The site on this Acetobacter [ribosomal protein bS18]-alanine N-acetyltransferase posed a problem of mixed chemistry. Across its strands, loops and helical edge, glutamates and arginines lay among aliphatic and aromatic side chains. Covering the greasy parts of such a surface also takes water away from charged groups, which then need new partners.

The target sequence was: MTVHVQEASVVYAPLLANIHTQCFGAGAQWDEAAIMALLSSPGVQAGLVMVKDQPAGFIMLRSVVDEAEVLTICILPEYRKRGLAQRLLAWCIQVGQHNGMQNLFLEVSVNNQSARALYEKQGFEKLGLRKKYYEDGSDALVLGRSCQAVSP

The starting binder was a 121-residue nanobody (VHH): QVQLVESGGGMVQPGGSLRLSCAASGFTFSLWRMSWVRRAPGKGPEWVSYIDYRGGFTDYADSVKGRFTISRDNAKNTLYLQMNSLKPEDTALYYCARGYFKNRSPAGDIWGQGTQVTVSS

This is the structural model for those sequences.
């Protein structure tokens, strides 16, 4: 199974928007214009994961000052449970390291047990809670890790 | 040109109210987290409030919680701070700041010039 992550420039915005709409409900979706605006912004980079030359998901980060945040991460439904999110996160951490960022942050629903387990395995720690953050009323955990720590 | 411009400051008596505005231009405002930071005379910057890009999550410094309300209008590219029950210790130069994720930190990559709030009897 050939899996690789490549950086996605702004020319990929239509593809990334298509993936995003398949991963999130209507109130949380980003359209092509939003993704183009993000990718054209300073400090924003995206990684696209490919399986046998087919796009399977992506991650997007934004570096501001000395910190990076994961803006979104999504895997197409048919590609889930194959470790692809872990591959995207590893790429994202490496980008943060290369950009000289001190910390990487993200938000995840308290109800998303598999994502929480993945982030904990990758060295993320709980920093806080954002009450009723998501449309369904669920809370978000705020997680962070050092970008400069060695990954396993 | 990326710009943030604060307005709405002024002099007010203790117990009074003011509404600050921060007009954003040159970037897609709705995609960025925003904060209010203040600097009292002779002091360093103090984080005041934070809002996510959707407006669904807000946070406040303990000293202003219950008295101040942050909000945003993404259609008008404007950030707001409603300040009620003002106290002399709220006297400061108030700035809006863009883009910093870290919770209670007075930092950002783009700052406005600030608007002065003076609370005195």
């Amino acid at each position: 199974m050939t899996v690789h992550v490549q950086e996605a420039s702004v020319v990929y915005a239509p593809l990334l928007a298509n993936i995003h709409t398949q991963c999130f409900g209507a109130g949380a979706q980003w359209d092509e214009a939003a993704i183009m605006a993000l990718l054209s912004s300073p400090g924003v980079q995206a990684g696209l994961v490919m399986v046998k030359d087919q796009p399977a998901g992506f991650i997007m980060l934004r570096s501001v000052v000395d910190e990076a945040e994961v803006l979104t991460i999504c895997i197409l439904p048919e590609y889930r449970k194959r470790g692809l999110a872990q591959r995207l996160l590893a790429w994202c951490i490496q980008v943060g390291q290369h950009n000289g960022m001190q910390n990487l942050f993200l938000e995840v629903s308290v109800n998303n047990q598999s994502a929480r387990a993945l982030y904990e395995k990758q060295g993320f720690e709980k920093l806080g809670l954002r009450k009723k953050y998501y449309e369904d009323g669920s809370d978000a955990l705020v997680l962070g890790r050092s970008c400069q720590a060695v990954s396993p | 040109q990326v710009q943030l411009v604060e307005s709405g400051g002024g002099m007010v008596q203790p117990g009074g109210s003011l509404r600050l505005s921060c007009a954003a231009s040159g970037f897609t405002f709705s995609l960025w987290r925003m904060s209010w930071v203040r600097r009292a005379p002779g002091k360093g910057p103090e984080w005041v409030s934070y809002i996510d890009y959707r407006g669904g999550f807000t946070d406040y410094a303990d000293s202003v919680k219950g008295r101040f309300t942050i909000s945003r209008d993404n259609a008008k590219n404007t950030l707001y701070l409603q300040m009620n029950s003002l106290k002399p210790e709220d006297t400061a130069l108030y700035y809006c700041a863009r883009g910093y994720f870290k919770n209670r930190s007075p930092a950002g990559d783009i700052w406005g010039q600030g608007t002065q709030v003076t609370v005195s009897s």

All structures and effects on binding were computed, and none has been tested by experiment. Numbering is sequential along each chain and follows no antibody scheme. Each mutant was compared with its parent, the best design up to that point.

In the starting model, the binder's CDR1 laid T28 and L31 against target A37 and W32 against target R62, while its R33 paired with target E69 and E107. CDR2 put F57 on target R130 and Y133. CDR3 used Y100, F101, K102 and D109 to cover the target surface around V64, V65, E67 and F105.

## Mutant 1: G108→V

In silico, the affinity of G108→V, in CDR3, fell far below the parent's. The glycine had only grazed target V65, and the mutant could not be placed reliably. With so little contact to lose, the cause may have lain in the loop itself, since glycine allows backbone shapes that a β-branched valine resists.

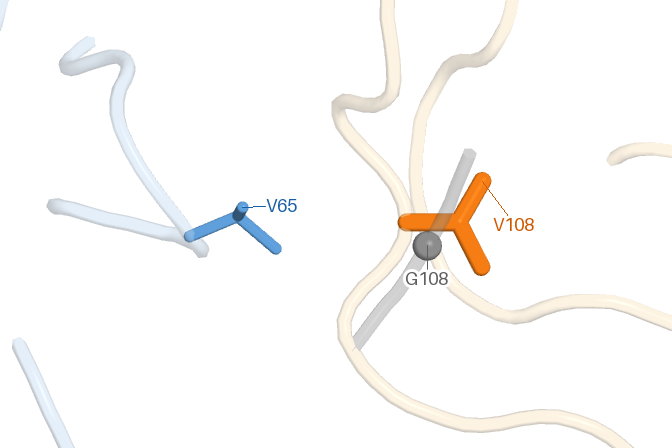
G108→V laid onto the parent's pose near target V65, with the old residue gray, the new one orange and the target blue. The close-ups each come from a single predicted structure, whose polar contacts are dashed; the text goes by what most predictions agree on, which may be fewer bonds.

## Mutant 2: G108→A

Our calculations indicated that G108→A was roughly neutral toward complex formation. Alanine brushed target V65 much as glycine had. The position apparently had room for a methyl group but gained nothing from it, and glycine was kept.

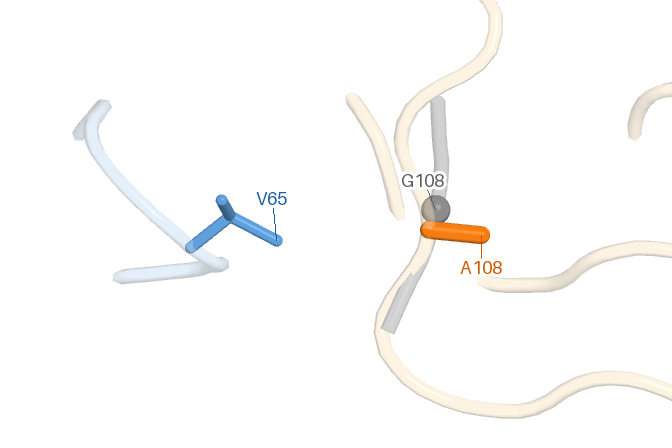
G108→A beside target V65.

## Mutant 3: G56→S and F57→W

With G56→S and F57→W in CDR2, predicted affinity was higher, and this mutant became the parent. Position 56 stayed marginal, exchanging a glancing contact with target K132 for one with Y133. Tryptophan lay against target R130 and Y133 as phenylalanine had, and its larger ring plausibly covered those flat side chains better, although neither mutation was tested alone.

Elsewhere, binder F101 reached target L106, binder R33 came near the like charge of target R62, and binder K102 lost its salt bridge to target E67.

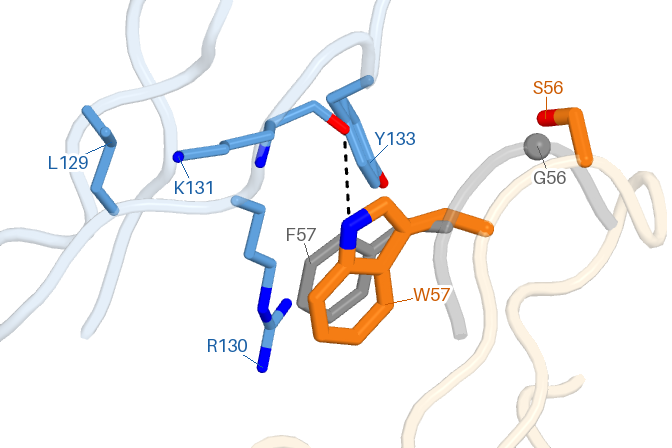
G56→S and F57→W with target L129, R130, K131 and Y133.

## Mutant 4: R33→W

Following R33→W in CDR1, the nanobody was expected to bind far less tightly. In the parent, this arginine formed salt bridges with target E69 and E107 and a hydrogen bond with target Y133, despite lying near the target's R62 and R130. Tryptophan gave no dependable pose, probably because a bulky neutral ring could not compensate the carboxylates.

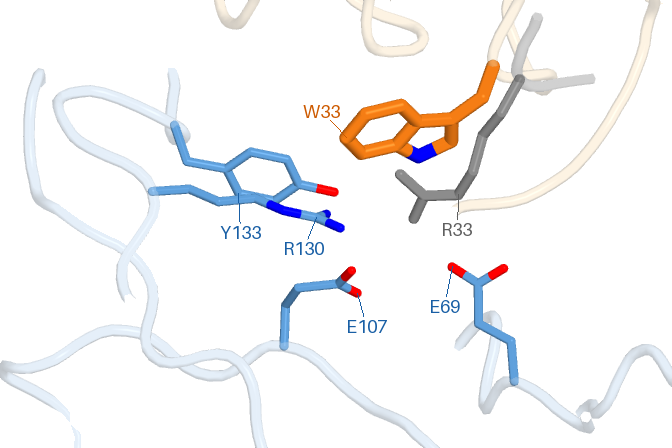
R33→W among target E69, E107, R130 and Y133.

## Mutant 5: R33→K

Modelled binding after R33→K was sharply reduced. Lysine kept the positive charge, yet no convincing complex emerged. I inferred that charge alone was insufficient: arginine's longer reach and planar array of hydrogen-bond donors may have been needed to engage target E69, E107 and Y133 together.

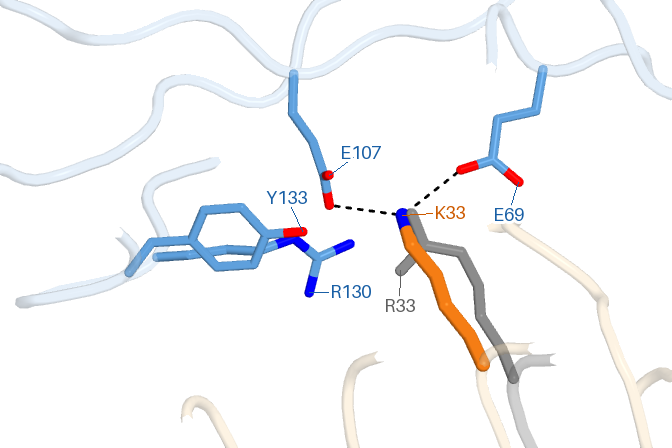
R33→K with target E69, E107, R130 and Y133.

## Mutant 6: R33→F

The computed affinity of R33→F declined steeply relative to the parent. Again the binding orientation was uncertain. Phenylalanine is smaller than tryptophan, but it offered target E69 and E107 neither a charge nor a donor, and would presumably have screened them from water without compensation.

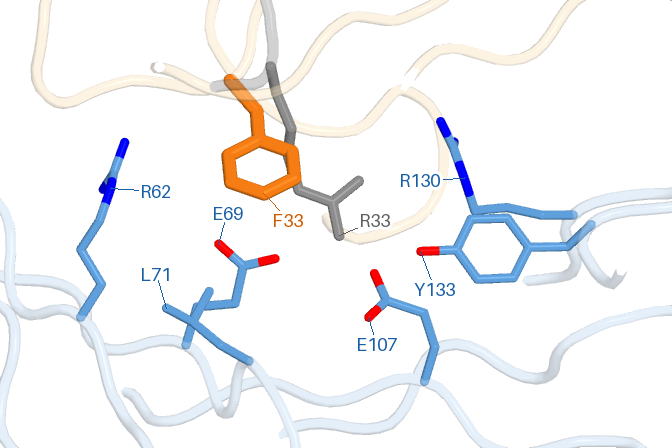
R33→F amid target R62, E69, L71, E107, R130 and Y133.

## Mutant 7: Y50→K and D109→K

The calculations indicated that Y50→K in CDR2 with D109→K in CDR3 strongly disfavored the complex. Binder Y50 had skimmed target R130, and binder D109 had rested on target V64; the mutant had no trustworthy pose. A lysine near that arginine could have been repelled, or the charge reversal could have disturbed CDR3, but the effects could not be separated.

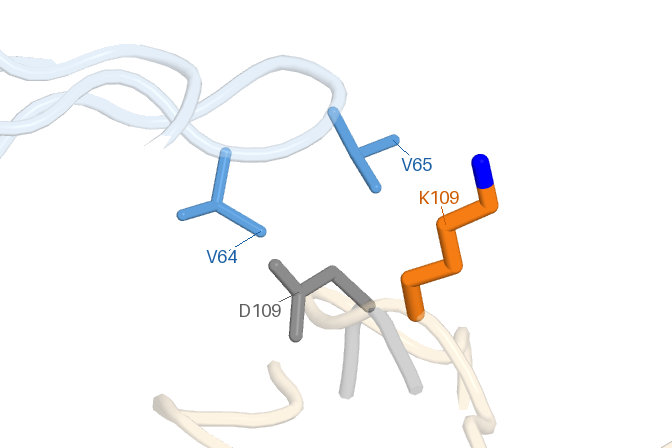
D109→K beside target V64 and V65.

## Mutant 8: F101→H

Once F101→H was in CDR3, predicted affinity was lower. The phenyl ring had nestled among target E69, F105, L106, E107 and V142, with its backbone hydrogen-bonded to target E67 and R130. The mutant's placement was unresolved, but a smaller, more polar ring probably suited the nonpolar part of this patch less well.

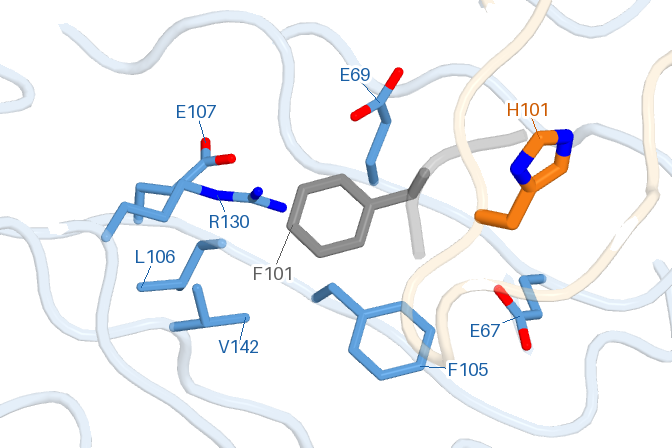
F101→H with target E67, E69, F105, L106, E107, R130 and V142.

## Mutant 9: R33→N

With R33→N, the binder was predicted to hold the target less tightly. Asparagine scarcely reached target E69, the salt bridges and the hydrogen bond to target Y133 disappeared, and binder F101 slipped off target L106. This again suggested a need for arginine's reach and charge, although the contacts did not explain why asparagine cost less than lysine.

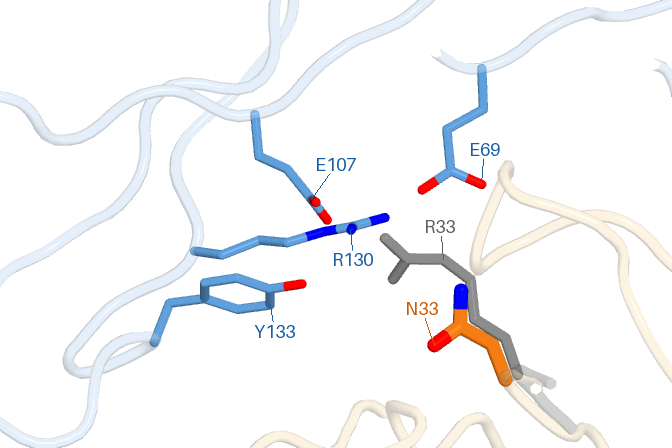
R33→N near target E69, E107, R130 and Y133.

## Mutant 10: D52→W and Y100→I

After D52→W in CDR2 and Y100→I in CDR3, computed binding was greatly reduced. Binder D52 had lain against target Y133, while binder Y100 had covered target V65 and E67 and hydrogen-bonded to D66. No reliable pose remained. Crowding by tryptophan, loss of the tyrosine's ring and hydroxyl, or both could have been responsible.

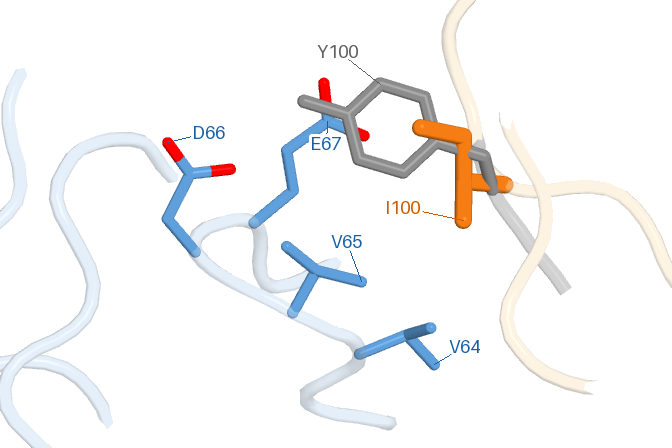
Y100→I alongside target V64, V65, D66 and E67.

## Mutant 11: K102→S

In silico, K102→S in CDR3 improved on the parent's affinity, and it was carried forward. The lysine had leaned on target F105 but, in this parent, no longer formed a salt bridge with target E67. Serine kept the backbone hydrogen bond to that glutamate and added one from its side chain, so a short hydroxyl seemed a better fit than a long, flexible amine. Binder R33 also moved away from target R62, while binder F101 lost contact with target L106.

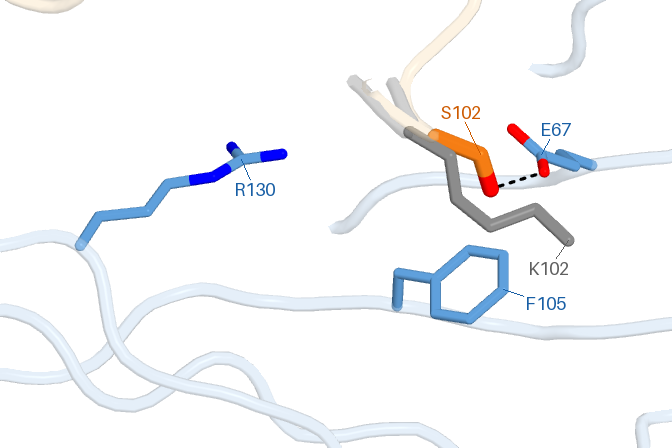
K102→S with target E67, F105 and R130.

## Mutant 12: G108→V

In the new parent, G108→V was calculated to disfavor complex formation heavily. This time a pose was obtained, and valine merely brushed target V65, as glycine did. The contacts therefore did not explain the loss, though loop strain would fit both valine results and the tolerance of alanine.

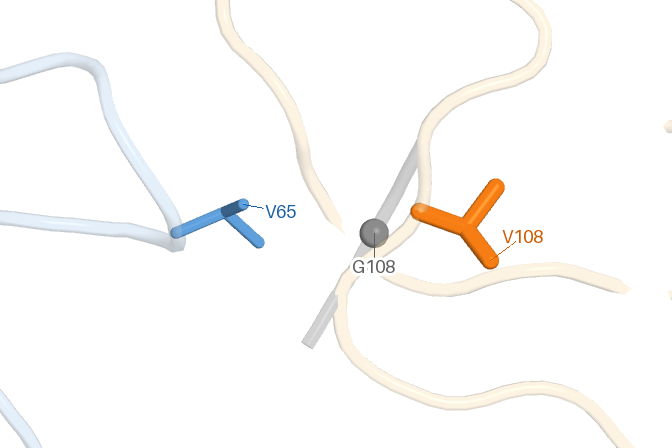
G108→V next to target V65.

## Mutant 13: L31→A and F101→V

With L31→A in CDR1 and F101→V in CDR3, expected affinity was much lower. Binder L31 had covered the target's helical A37 and L38, and binder F101 had filled the patch around target F105 and V142. The mutant could not be positioned with any certainty. Both mutations removed hydrophobic surface, and either could have dominated.

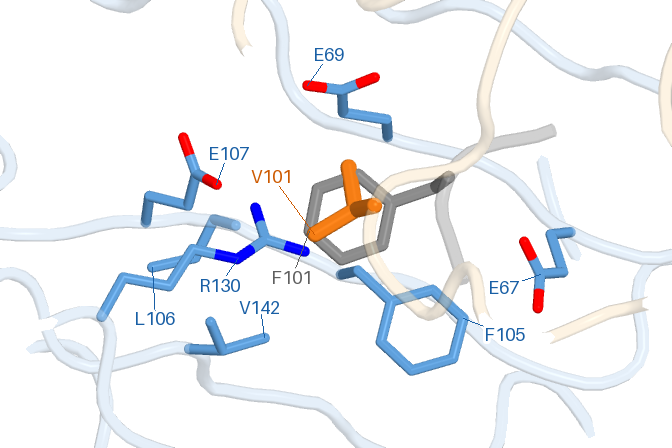
F101→V among target E67, E69, F105, L106, E107, R130 and V142.

## Mutant 14: A107→K

Following A107→K in CDR3, the nanobody was predicted to bind more tightly, and it became the parent. Alanine had made no consistent contact, whereas lysine formed a salt bridge with D66 in a target loop. Binder R54 also settled against target E135, and binder L31 left target A37. The likeliest source of the gain was the new charge pair, made from a previously idle position.

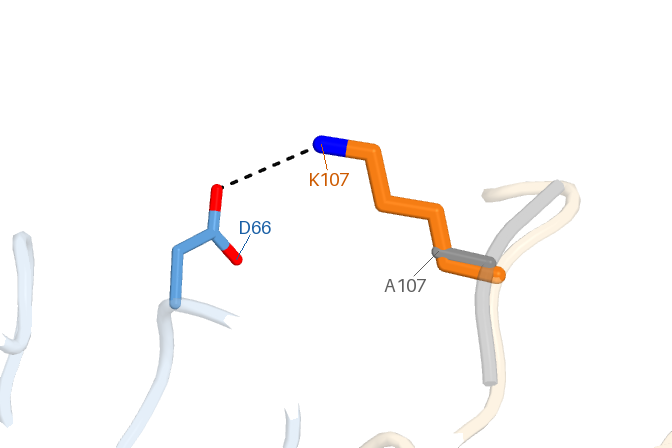
A107→K with target D66.

## Mutant 15: F101→M and D109→I

Predicted binding after F101→M and D109→I, both in CDR3, was severely reduced. Methionine kept the backbone hydrogen bonds and most of the ring's neighbors, exchanging target V142 for L106. Isoleucine retained target V64 and added V65.

Farther away, binder W32 shifted from target S41 to V64, and hydrogen bonds were lost from binder Y53 to target R62 and from binder R54 to the backbone of target Y133. This suggested that the binder had become less well seated overall, though neither mutation could be blamed individually.

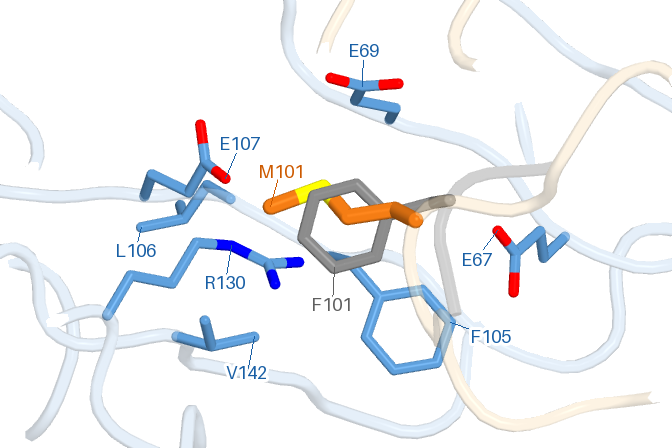
F101→M with target E67, E69, F105, L106, E107, R130 and V142.

## Mutant 16: W32→F

The modelled affinity of W32→F, in CDR1, dropped far below the parent's. Tryptophan had spanned target S41 and R62, whereas phenylalanine reached only the arginine. Binder Y100 lost its hydrogen bond to target E67 while gaining contact with target V64, and binder F101 picked up target L106. The full breadth of the indole may have helped set the binder's position.

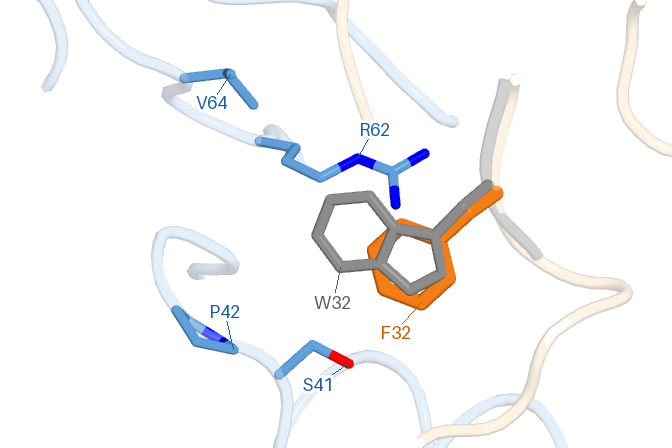
W32→F near target S41, P42, R62 and V64.

## Mutant 17: F101→E

Our calculations indicated that F101→E strongly disfavored association. The ring's contacts with target E69, F105, E107 and V142 gave way to an undetermined pose. Glutamate would have put a negative charge beside the target's carboxylates while removing nonpolar surface, a plausible reason for its faring worse than histidine had in an earlier parent.

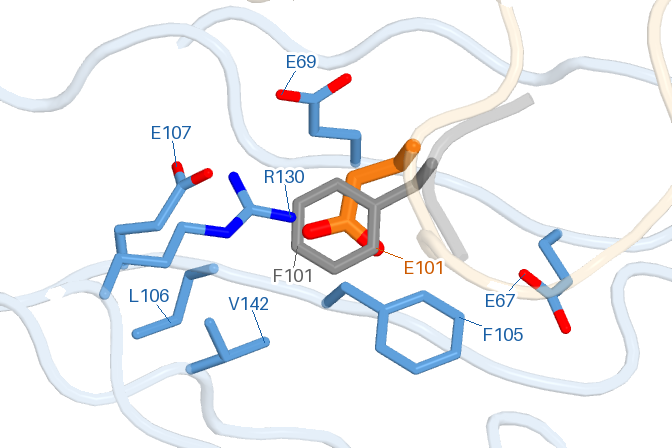
F101→E amid target E67, E69, F105, L106, E107, R130 and V142.

## The final design and the target's preferences

Mutant 14 ranked highest in the series, carrying G56→S, F57→W, K102→S and A107→K. Its predicted binding was far better than that of the starting design, although its modelled interface was only moderately certain.

Its sequence was: QVQLVESGGGMVQPGGSLRLSCAASGFTFSLWRMSWVRRAPGKGPEWVSYIDYRGSWTDYADSVKGRFTISRDNAKNTLYLQMNSLKPEDTALYYCARGYFSNRSPKGDIWGQGTQVTVSS

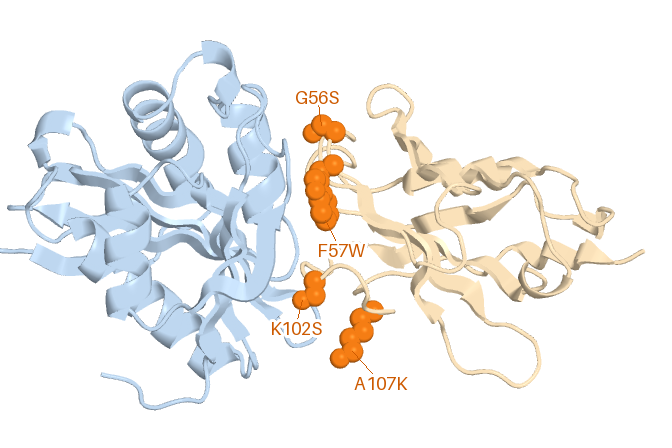
The final complex, with the target pale blue, the binder pale orange and the side chains that differ from the start as orange spheres.

The predictions favored an interface built around three binder side chains: arginine at 33 to pair with target E69 and E107, phenylalanine at 101 against target F105 and V142, and tryptophan at 32 across target S41 and R62. Around these, they favored a small hydrogen-bonding residue at binder position 102 for target E67 and a lysine at 107 for target D66. Binder W57, over target R130 and Y133, was favored in combination with S56. The case for keeping binder L31, Y50, D52, Y100 and D109 was weaker, because each was changed only in a double mutant.

The models argued against valine at binder position 108, where glycine or alanine served, and against polar or acidic replacements at 101. They also disfavored every replacement tried at 33 and a smaller ring at 32. Even R33→K and W32→F carried large predicted penalties, suggesting that this site required a particular reach and shape as well as the appropriate charge or aromatic character.